# Designing a Binder for Shikimate Kinase: Questions at the Interface

How can one small protein satisfy a surface that changes character every few residues? This face of shikimate kinase from Clostridium, an enzyme that phosphorylates shikimate on the route to aromatic amino acids, sets greasy side chains beside a cluster of positive charge, with acidic residues along another edge. A side chain that suits one patch may be wasted, or even repelled, at the next.

Target, shikimate kinase: MDNLILVGMPCSGKTTVGQILAEKIKMEFFDSDDYIKSKTQKSIEDIFSEYGEGYFRELERDVILDEISVFHNTIVSTGGGMPTKFDNMERLKKCGTVIYLKNTVENLNERLDRKNRPLFKDPNAIKTLEELLNTRNSIYEKADIIIDCASATPEEICDKILVSINSMNIHF

The binder is a four-helix miniprotein of 74 residues, and every mutation below is made in it.

Starting binder: REEKFKKILKYFAKNAKTEDTLWFLFLEFVLDLYEDDEYDEDDEEEEEALELLEKLFAEVFEEFKEEQKKKKKQ

Co-folded model of the target and the binder:
């Protein structure tokens, strides 16, 4: 069915853009991380400390298998890591149109750096952010649609999405 | 909260083979923890948690570096 699935690095605007888009085209909105927290009644750190990272990644996969796979007319905001684990990107592409909200390292780093966190001014942190993006970007770019989000407002991003959807003859 | 962070970070250190891998595991965790793409407003509790995590990581990272030096000398 015609679901729209937003992927991208953390701080790429997936939730804001998704909410605006859902209102504009009258689709439901679903946030996978919010769902996991609500279903488990645990924060992400609680899940990591009690069960480990692997368990959290299995929960993400289960959201795809058990929830997203049966959605209709829904805009999904995914956690940044969700598409990058297991065969999740391939599964997401079977559940709907996957849209990559692409940002530069500079945009992402600006978000982390705004709160004056000394650790993230460390050259090693900057190097690692670049490495993480490079690692994830090859997966995100398997999306059906890639949107350049640099210098764009959430409304402009939504307009780019709508143009791309119309050009691909995807109807809602 | 501190004990949960220490447990997670020490787990990363035990599973990392290099300094680069430890940084990667740490940053990936931080990004997953603060996955909220939207900036409605700052949460003071989350800011304090991130500051604590940064302090703990610095400690764990220095211990990791010393352990790696000992392993290379053997």

Structures and binding effects here are all computed, not measured: each verdict rests on how a structure prediction model judged the interface.

## The acidic edge: Glu45 and its neighbors

Binder Asp36 lies in the loop after helix 2 and has no steady partner on the target. Could D36Q weaken the interaction?

Unlikely; binding is predicted to stay similar, so the starting design remains the current lead. Gln36 now rests on the target's Ile44 and its side chain hydrogen-bonds to that residue's backbone. Why these contacts bring no gain is not clear from the model.

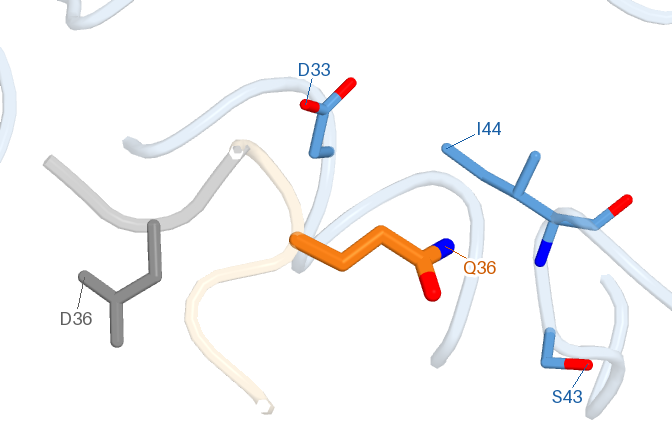
D36Q, with the old side chain gray, the new one orange and the target's Asp33, Ser43 and Ile44 blue; the old binder is laid onto the new pose. Throughout, dashed lines are the polar contacts of just the one model drawn; the discussion ignores those that don't recur across predictions.

Phe5, on binder helix 1, lies against the target's Glu45. Is it correct to say that F5R outperforms the current lead?

Incorrect; it is predicted to underperform, and the lead stands. Arg5 keeps the contact and adds a salt bridge to Glu45. The likely reason is that the lost aromatic surface matters more than the added charge pair.

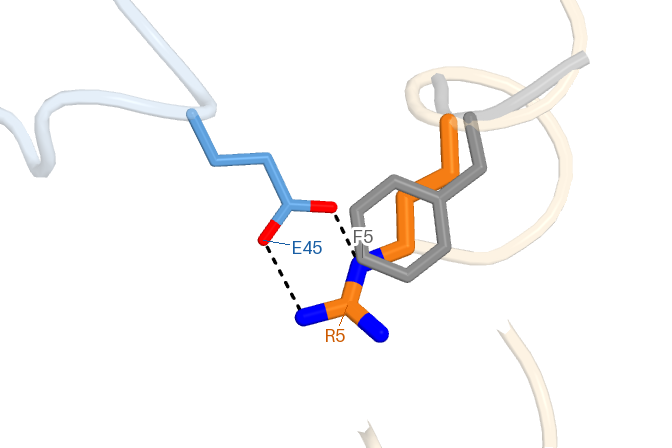
F5R beside the target's Glu45.

## The greasy groove: Phe120 to Leu132

Leu27, on binder helix 2, packs against the target's Phe120, Thr128 and Leu129. Glu54, on helix 4, touches Leu119 and forms a salt bridge with Arg117. Would the L27Q/E54V candidate outcompete the current lead?

No, it would plausibly lose, and by a large predicted margin; the lead is kept. The model cannot place this variant reliably, so its contacts can't be read. A polar side chain in a greasy groove and a lost negative charge could both hurt, but the two are not separated here.

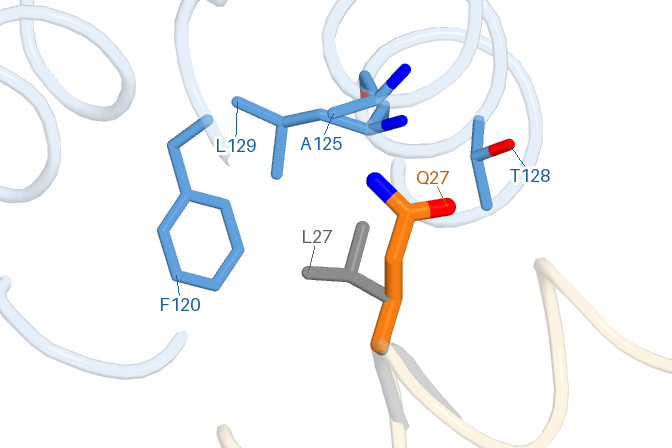
L27Q near the target's Phe120, Ala125, Thr128 and Leu129, with the variant laid onto the earlier design's pose.

Trp23, near the start of binder helix 2, covers the target's Leu119, Asp122, Asn124, Ala125 and Thr128. What does W23Y do to binding?

The effect is unfavorable: predicted binding suffers, and the lead is unchanged. Tyr23 still reaches Asn124, Ala125 and Thr128 but gives up Leu119 and Asp122, probably because its ring is smaller.

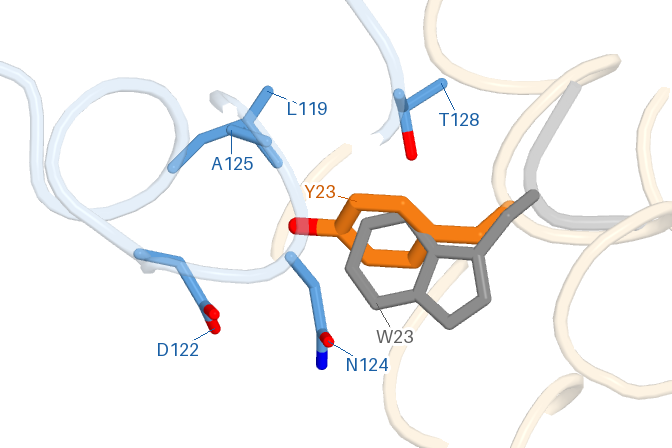
W23Y among the target's Leu119, Asp122, Asn124, Ala125 and Thr128.

## The basic patch, and the helices that flank it

Glu47, on binder helix 4, forms a salt bridge with the target's Arg117. Could the shorter acid in E47D weaken the interaction?

Unlikely; it is predicted to strengthen it, and this candidate becomes the current lead. Asp47 pairs with both Arg114 and Arg117. A second positive partner for the same negative charge is the likely benefit.

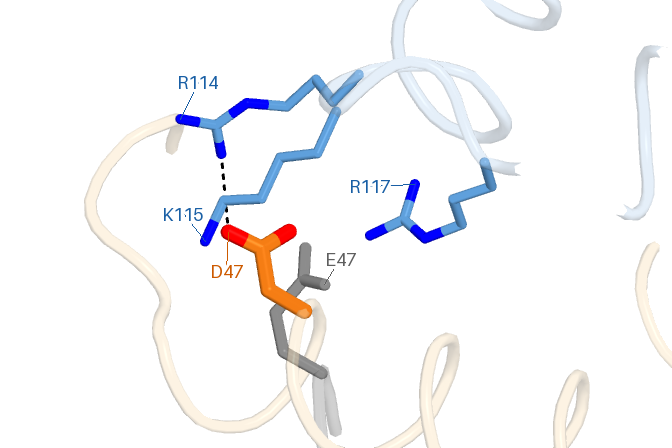
E47D facing the target's Arg114, Lys115 and Arg117.

Phe29, on binder helix 2, sits on the target's Phe48, while Phe57, on helix 4, touches Leu119. Is it correct to say that F29L/F57S outperforms the current lead?

Incorrect; it is predicted to fall far behind, and E47D stays in front. Leu29 still meets Phe48, but Ser57 has no steady contact. Losing two aromatic rings probably strips away greasy surface, though the pair cannot show which loss matters more.

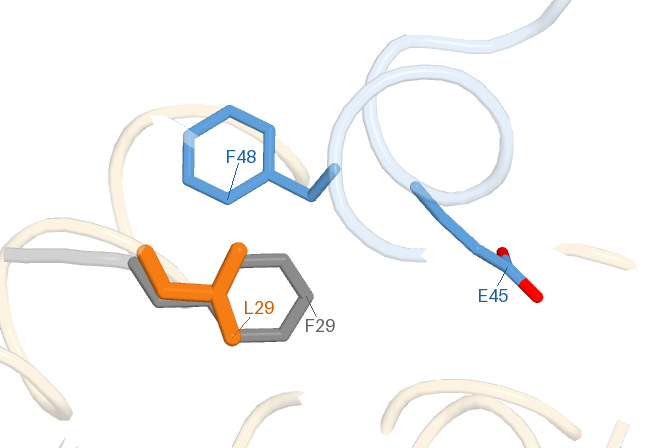
F29L near the target's Glu45 and Phe48.

On binder helix 1, Phe12 covers the target's Phe48. On helix 2, Asp20 pairs with Lys127, Phe24 packs on Thr128 and Leu132, and Val30 only grazes Leu112. Would F12A/D20R/F24S/V30T outcompete the current lead?

No, it would plausibly lose, again by a large predicted margin, and is set aside. Ala12 loses Phe48, Ser24 keeps only a faint touch on Thr128, and Thr30 changes little. Arg20 finds Glu131 but now sits near the like-charged Lys127. The shared loss of greasy contact is a plausible cause, with no single mutation isolated.

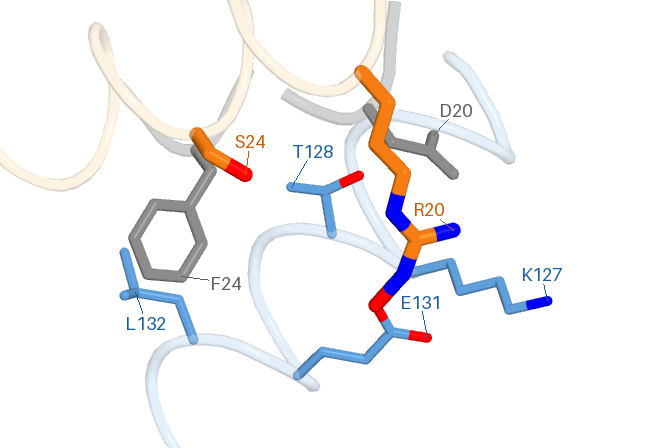
D20R and F24S near the target's Lys127, Thr128, Glu131 and Leu132.

## From Glu53 across to Arg111

Asn15, on binder helix 1, has no steady partner. On helix 2, Leu27 lies on the target's Phe120, Thr128 and Leu129, and Tyr34 packs on Arg111 while its backbone hydrogen-bonds to it. Glu46, on helix 4, packs on Arg111 and forms a salt bridge with it. What is the effect of N15R/L27F/Y34M/E46F?

Favorable: predicted binding improves, and all four mutations are carried forward. Arg15 pairs with Glu53, Phe27 covers Phe120, Ala125 and Leu129, and Met34 reaches Pro10, Leu108, Arg111 and Leu112. Phe46 still packs on Arg111, without the salt bridge. Added greasy contact and a new charge pair probably help, but the credit belongs to the set.

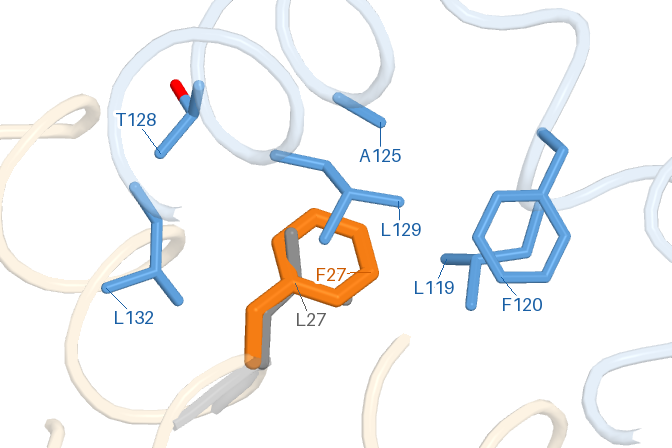
L27F among the target's Leu119, Phe120, Ala125, Thr128, Leu129 and Leu132.

Glu51, on binder helix 4, only brushes the target's Arg117. Could E51D weaken the interaction?

Unlikely; it should stay similar by prediction, and the lead does not change. Asp51 does gain a salt bridge with Arg117, but Asp47 already pairs with that arginine, so the extra charge may be redundant.

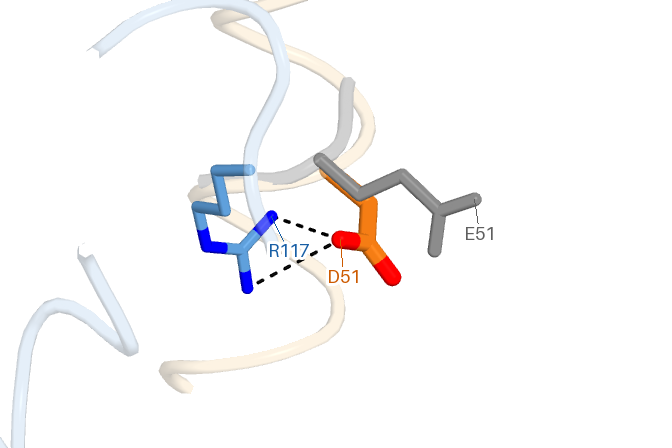
E51D beside the target's Arg117.

## Lys85, Arg136 and the rim at Ile44

On binder helix 2, Phe24 packs on the target's Leu132. Glu28 touches Leu132 too and forms salt bridges with Lys85 and Arg136, though it also lies near the like-charged Glu53. Is it correct to say that F24L/E28M outperforms the current lead?

Incorrect; performance is predicted to be on par, so the lead is retained. Leu24 and Met28 both still pack on Leu132. Losing two salt bridges may be balanced by relief from the repulsion at Glu53, though the paired mutations leave this open.

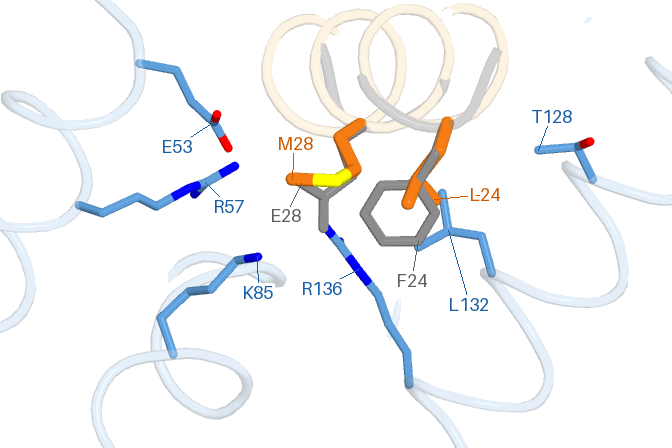
F24L and E28M near the target's Glu53, Arg57, Lys85, Thr128, Leu132 and Arg136.

Arg1, at the binder's first position, forms a salt bridge with the target's Glu45. Asp36 now packs on Ile44 and pairs with Lys37. Would R1M/D36Q outcompete the current lead?

Yes, plausibly it would, according to the model, and both mutations are carried forward. Met1 hardly meets Glu45, and Gln36 keeps Ile44 but loses Lys37. Nearby, binder Asp32 gains contact with Ile44 and Leu33 with Glu45. Two salt bridges disappear, so the direct contacts do not explain the gain, and neither mutation can claim it.

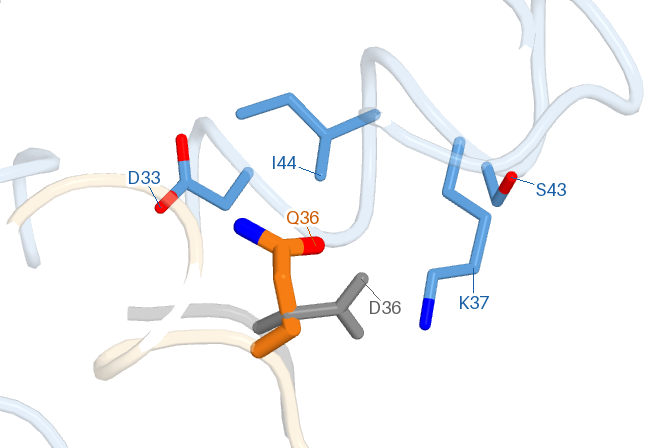
D36Q near the target's Asp33, Lys37, Ser43 and Ile44.

## Helix 2 from end to end

Trp23 covers the target's Leu119, Asp122, Ala125 and Thr128, and Phe27 covers Phe120, Ala125 and Leu129. Gln36 rests on Ile44, and Asp40, on binder helix 3, grazes Arg111. What does W23R/F27L/Q36E/D40E do to binding?

The effect is unfavorable: predicted binding suffers, and the lead holds. Arg23 keeps Thr128 and gains Asn124 but loses the other three contacts. Leu27 still packs in the groove, Glu36 hydrogen-bonds to the backbone of Ile44 but sits near the like-charged Glu45, and Glu40 still only grazes Arg111. Replacing a broad aromatic with a charged chain is one plausible cost among four changes.

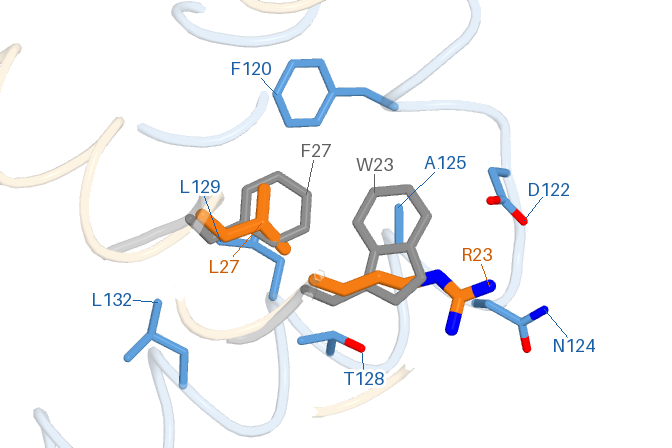
W23R and F27L near the target's Phe120, Asp122, Asn124, Ala125, Thr128, Leu129 and Leu132.

Phe26 packs on the target's Leu119, Leu33 on Glu45, and Met34 on Pro10, Leu108, Arg111 and Leu112, while Asp40 brushes Arg111. Could F26L/L33Y/M34F/D40T weaken the interaction?

Yes, it likely does, and the predicted drop is large; the lead survives. Leu26 and Tyr33 keep their contacts, but Phe34 and Thr40 have no steady ones. The loss of all four Met34 contacts is the clearest change, although the mutations were not tested apart.

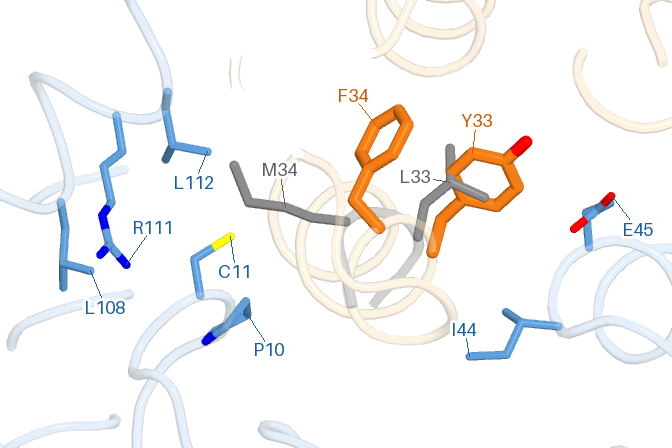
L33Y and M34F near the target's Pro10, Cys11, Ile44, Glu45, Leu108, Arg111 and Leu112.

## Gly52, and the acidic pair Asp31 and Asp33

Tyr11, on binder helix 1, lies against the target's Gly52. Is it correct to say that Y11F outperforms the current lead?

Incorrect; the two are predicted to be on par, and the lead is kept. Phe11 makes the same contact, which suggests that the hydroxyl contributes little.

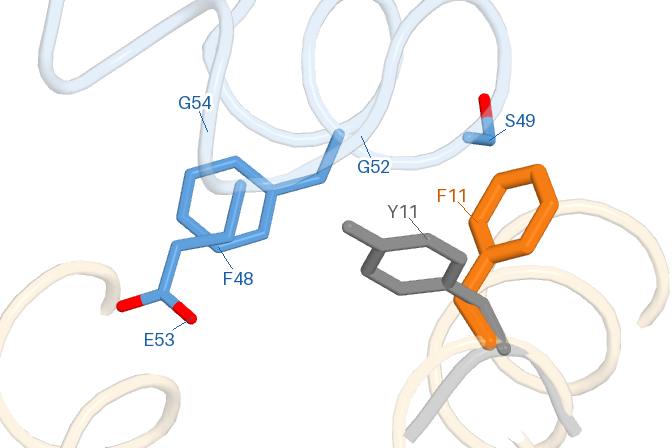
Y11F near the target's Phe48, Ser49, Gly52, Glu53 and Gly54.

Leu22, on binder helix 2, has no steady partner. Tyr39, on helix 3, hydrogen-bonds to the target's Glu45, and its backbone does so to Arg111. Would L22M/Y39R outcompete the current lead?

Plausibly not; the model rates them evenly matched, and the lead stays. Met22 remains without a partner. Arg39 forms salt bridges with Asp31 and Asp33 and hydrogen bonds with Thr15 and Ser77. These gains may be offset by the lost Tyr39 contacts and by Asp47 letting go of Arg117.

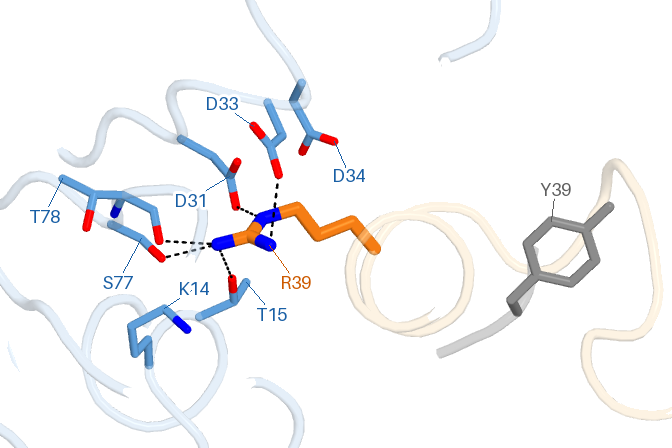
Y39R near the target's Lys14, Thr15, Asp31, Asp33, Asp34, Ser77 and Thr78, with the old binder laid onto the new pose.

Trp23 still covers the target's Leu119, Asp122, Ala125 and Thr128, and Tyr39 still bonds with Glu45 and Arg111. What is the effect of W23Y/Y39R?

Neutral: predicted binding is essentially unaltered, and the lead remains. Tyr23 hydrogen-bonds to Asp122 and packs on Asn124, Ala125 and Thr128, but misses Leu119. Arg39 again pairs with Asp31 and Asp33. Its new charge pairs may compensate for the smaller ring, but this combination cannot prove it.

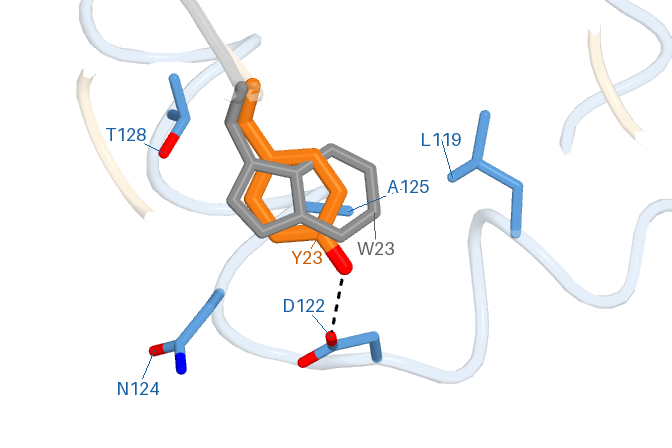
W23Y near the target's Leu119, Asp122, Asn124, Ala125 and Thr128.

## The tail of helix 4

Gln68, far along binder helix 4, has no steady contact with the target. Could Q68L weaken the interaction?

Unlikely; it is predicted to stay similar, and the lead is unchanged. Leu68 touches nothing on the target either, which fits the flat result.

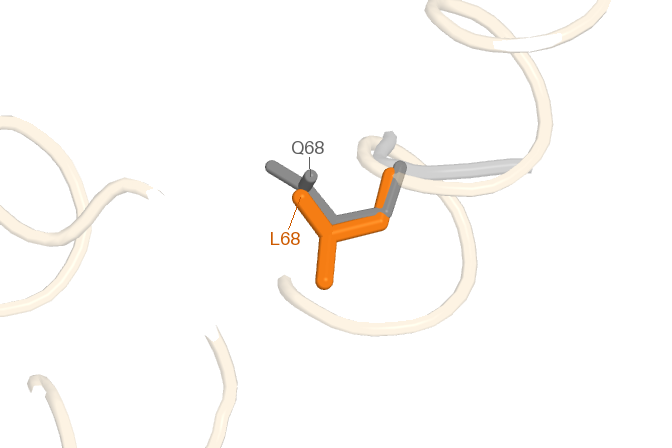
Q68L, with no target residue close enough to be drawn.

Lys70, a little further along, is equally remote from the target. Is it correct to say that K70R outperforms the current lead?

Incorrect; performance is predicted to be on par, and the lead stays in place. Arg70 keeps the positive charge and also finds no partner.

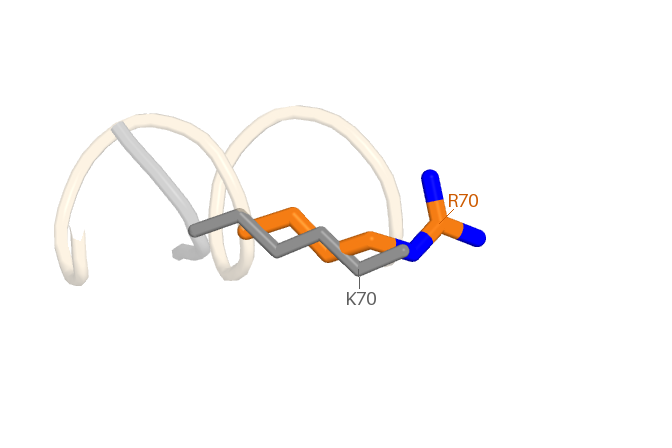
K70R, with no target residue close enough to be drawn.

## The whole interface

Which design finishes in front? It is the one that R1M/D36Q completed, which also carries E47D and N15R/L27F/Y34M/E46F. It is predicted to bind far better than the starting binder.

Final binder: MEEKFKKILKYFAKRAKTEDTLWFLFFEFVLDLMEQDEYDEDDEEFDEALELLEKLFAEVFEEFKEEQKKKKKQ

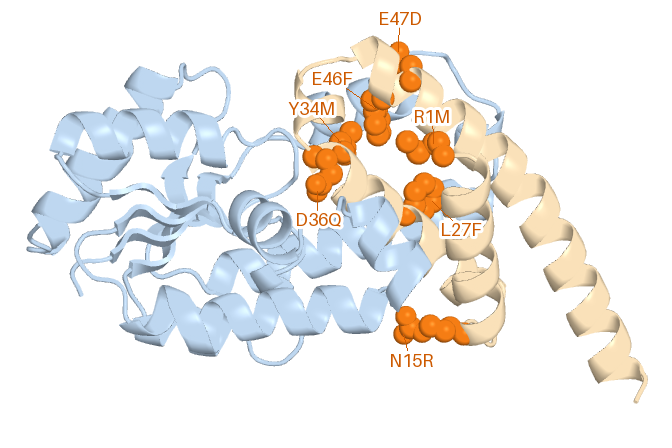
The whole final complex, with the target pale blue, the binder pale orange and the side chains that differ from the start shown as orange spheres.

## What this target wants from a binder

What should a designer take away? Along helix 2, the predictions favor greasy side chains facing the target's Leu119, Phe120, Leu129 and Leu132. Position 23 favors a broad aromatic: tyrosine alone was predicted to be worse, though it broke even alongside Y39R. Position 27 favors leucine or phenylalanine over glutamine, and position 34 favors methionine, though those comparisons come from combined mutations. Position 24 seems to accept leucine as well as phenylalanine.

On helix 1, phenylalanine at position 5 is favored over arginine, even beside an acidic residue. Phenylalanines at 12 and 29 cover the target's Phe48, and candidates that trimmed them fell far behind, always with other changes.

Facing Arg114 and Arg117, the predictions favor an acid at position 47, with aspartate ahead of glutamate. Arginine at 15 is a reasonable partner for Glu53, though it was tested only within a set.

What should be avoided? Mainly polar or shrunken side chains in the greasy groove, and the assumption that every new salt bridge pays: F5R and E51D each gained one without a predicted benefit. Positions 11, 51, 68 and 70 tolerated the conservative swaps tried, so they look like poor places to seek large gains.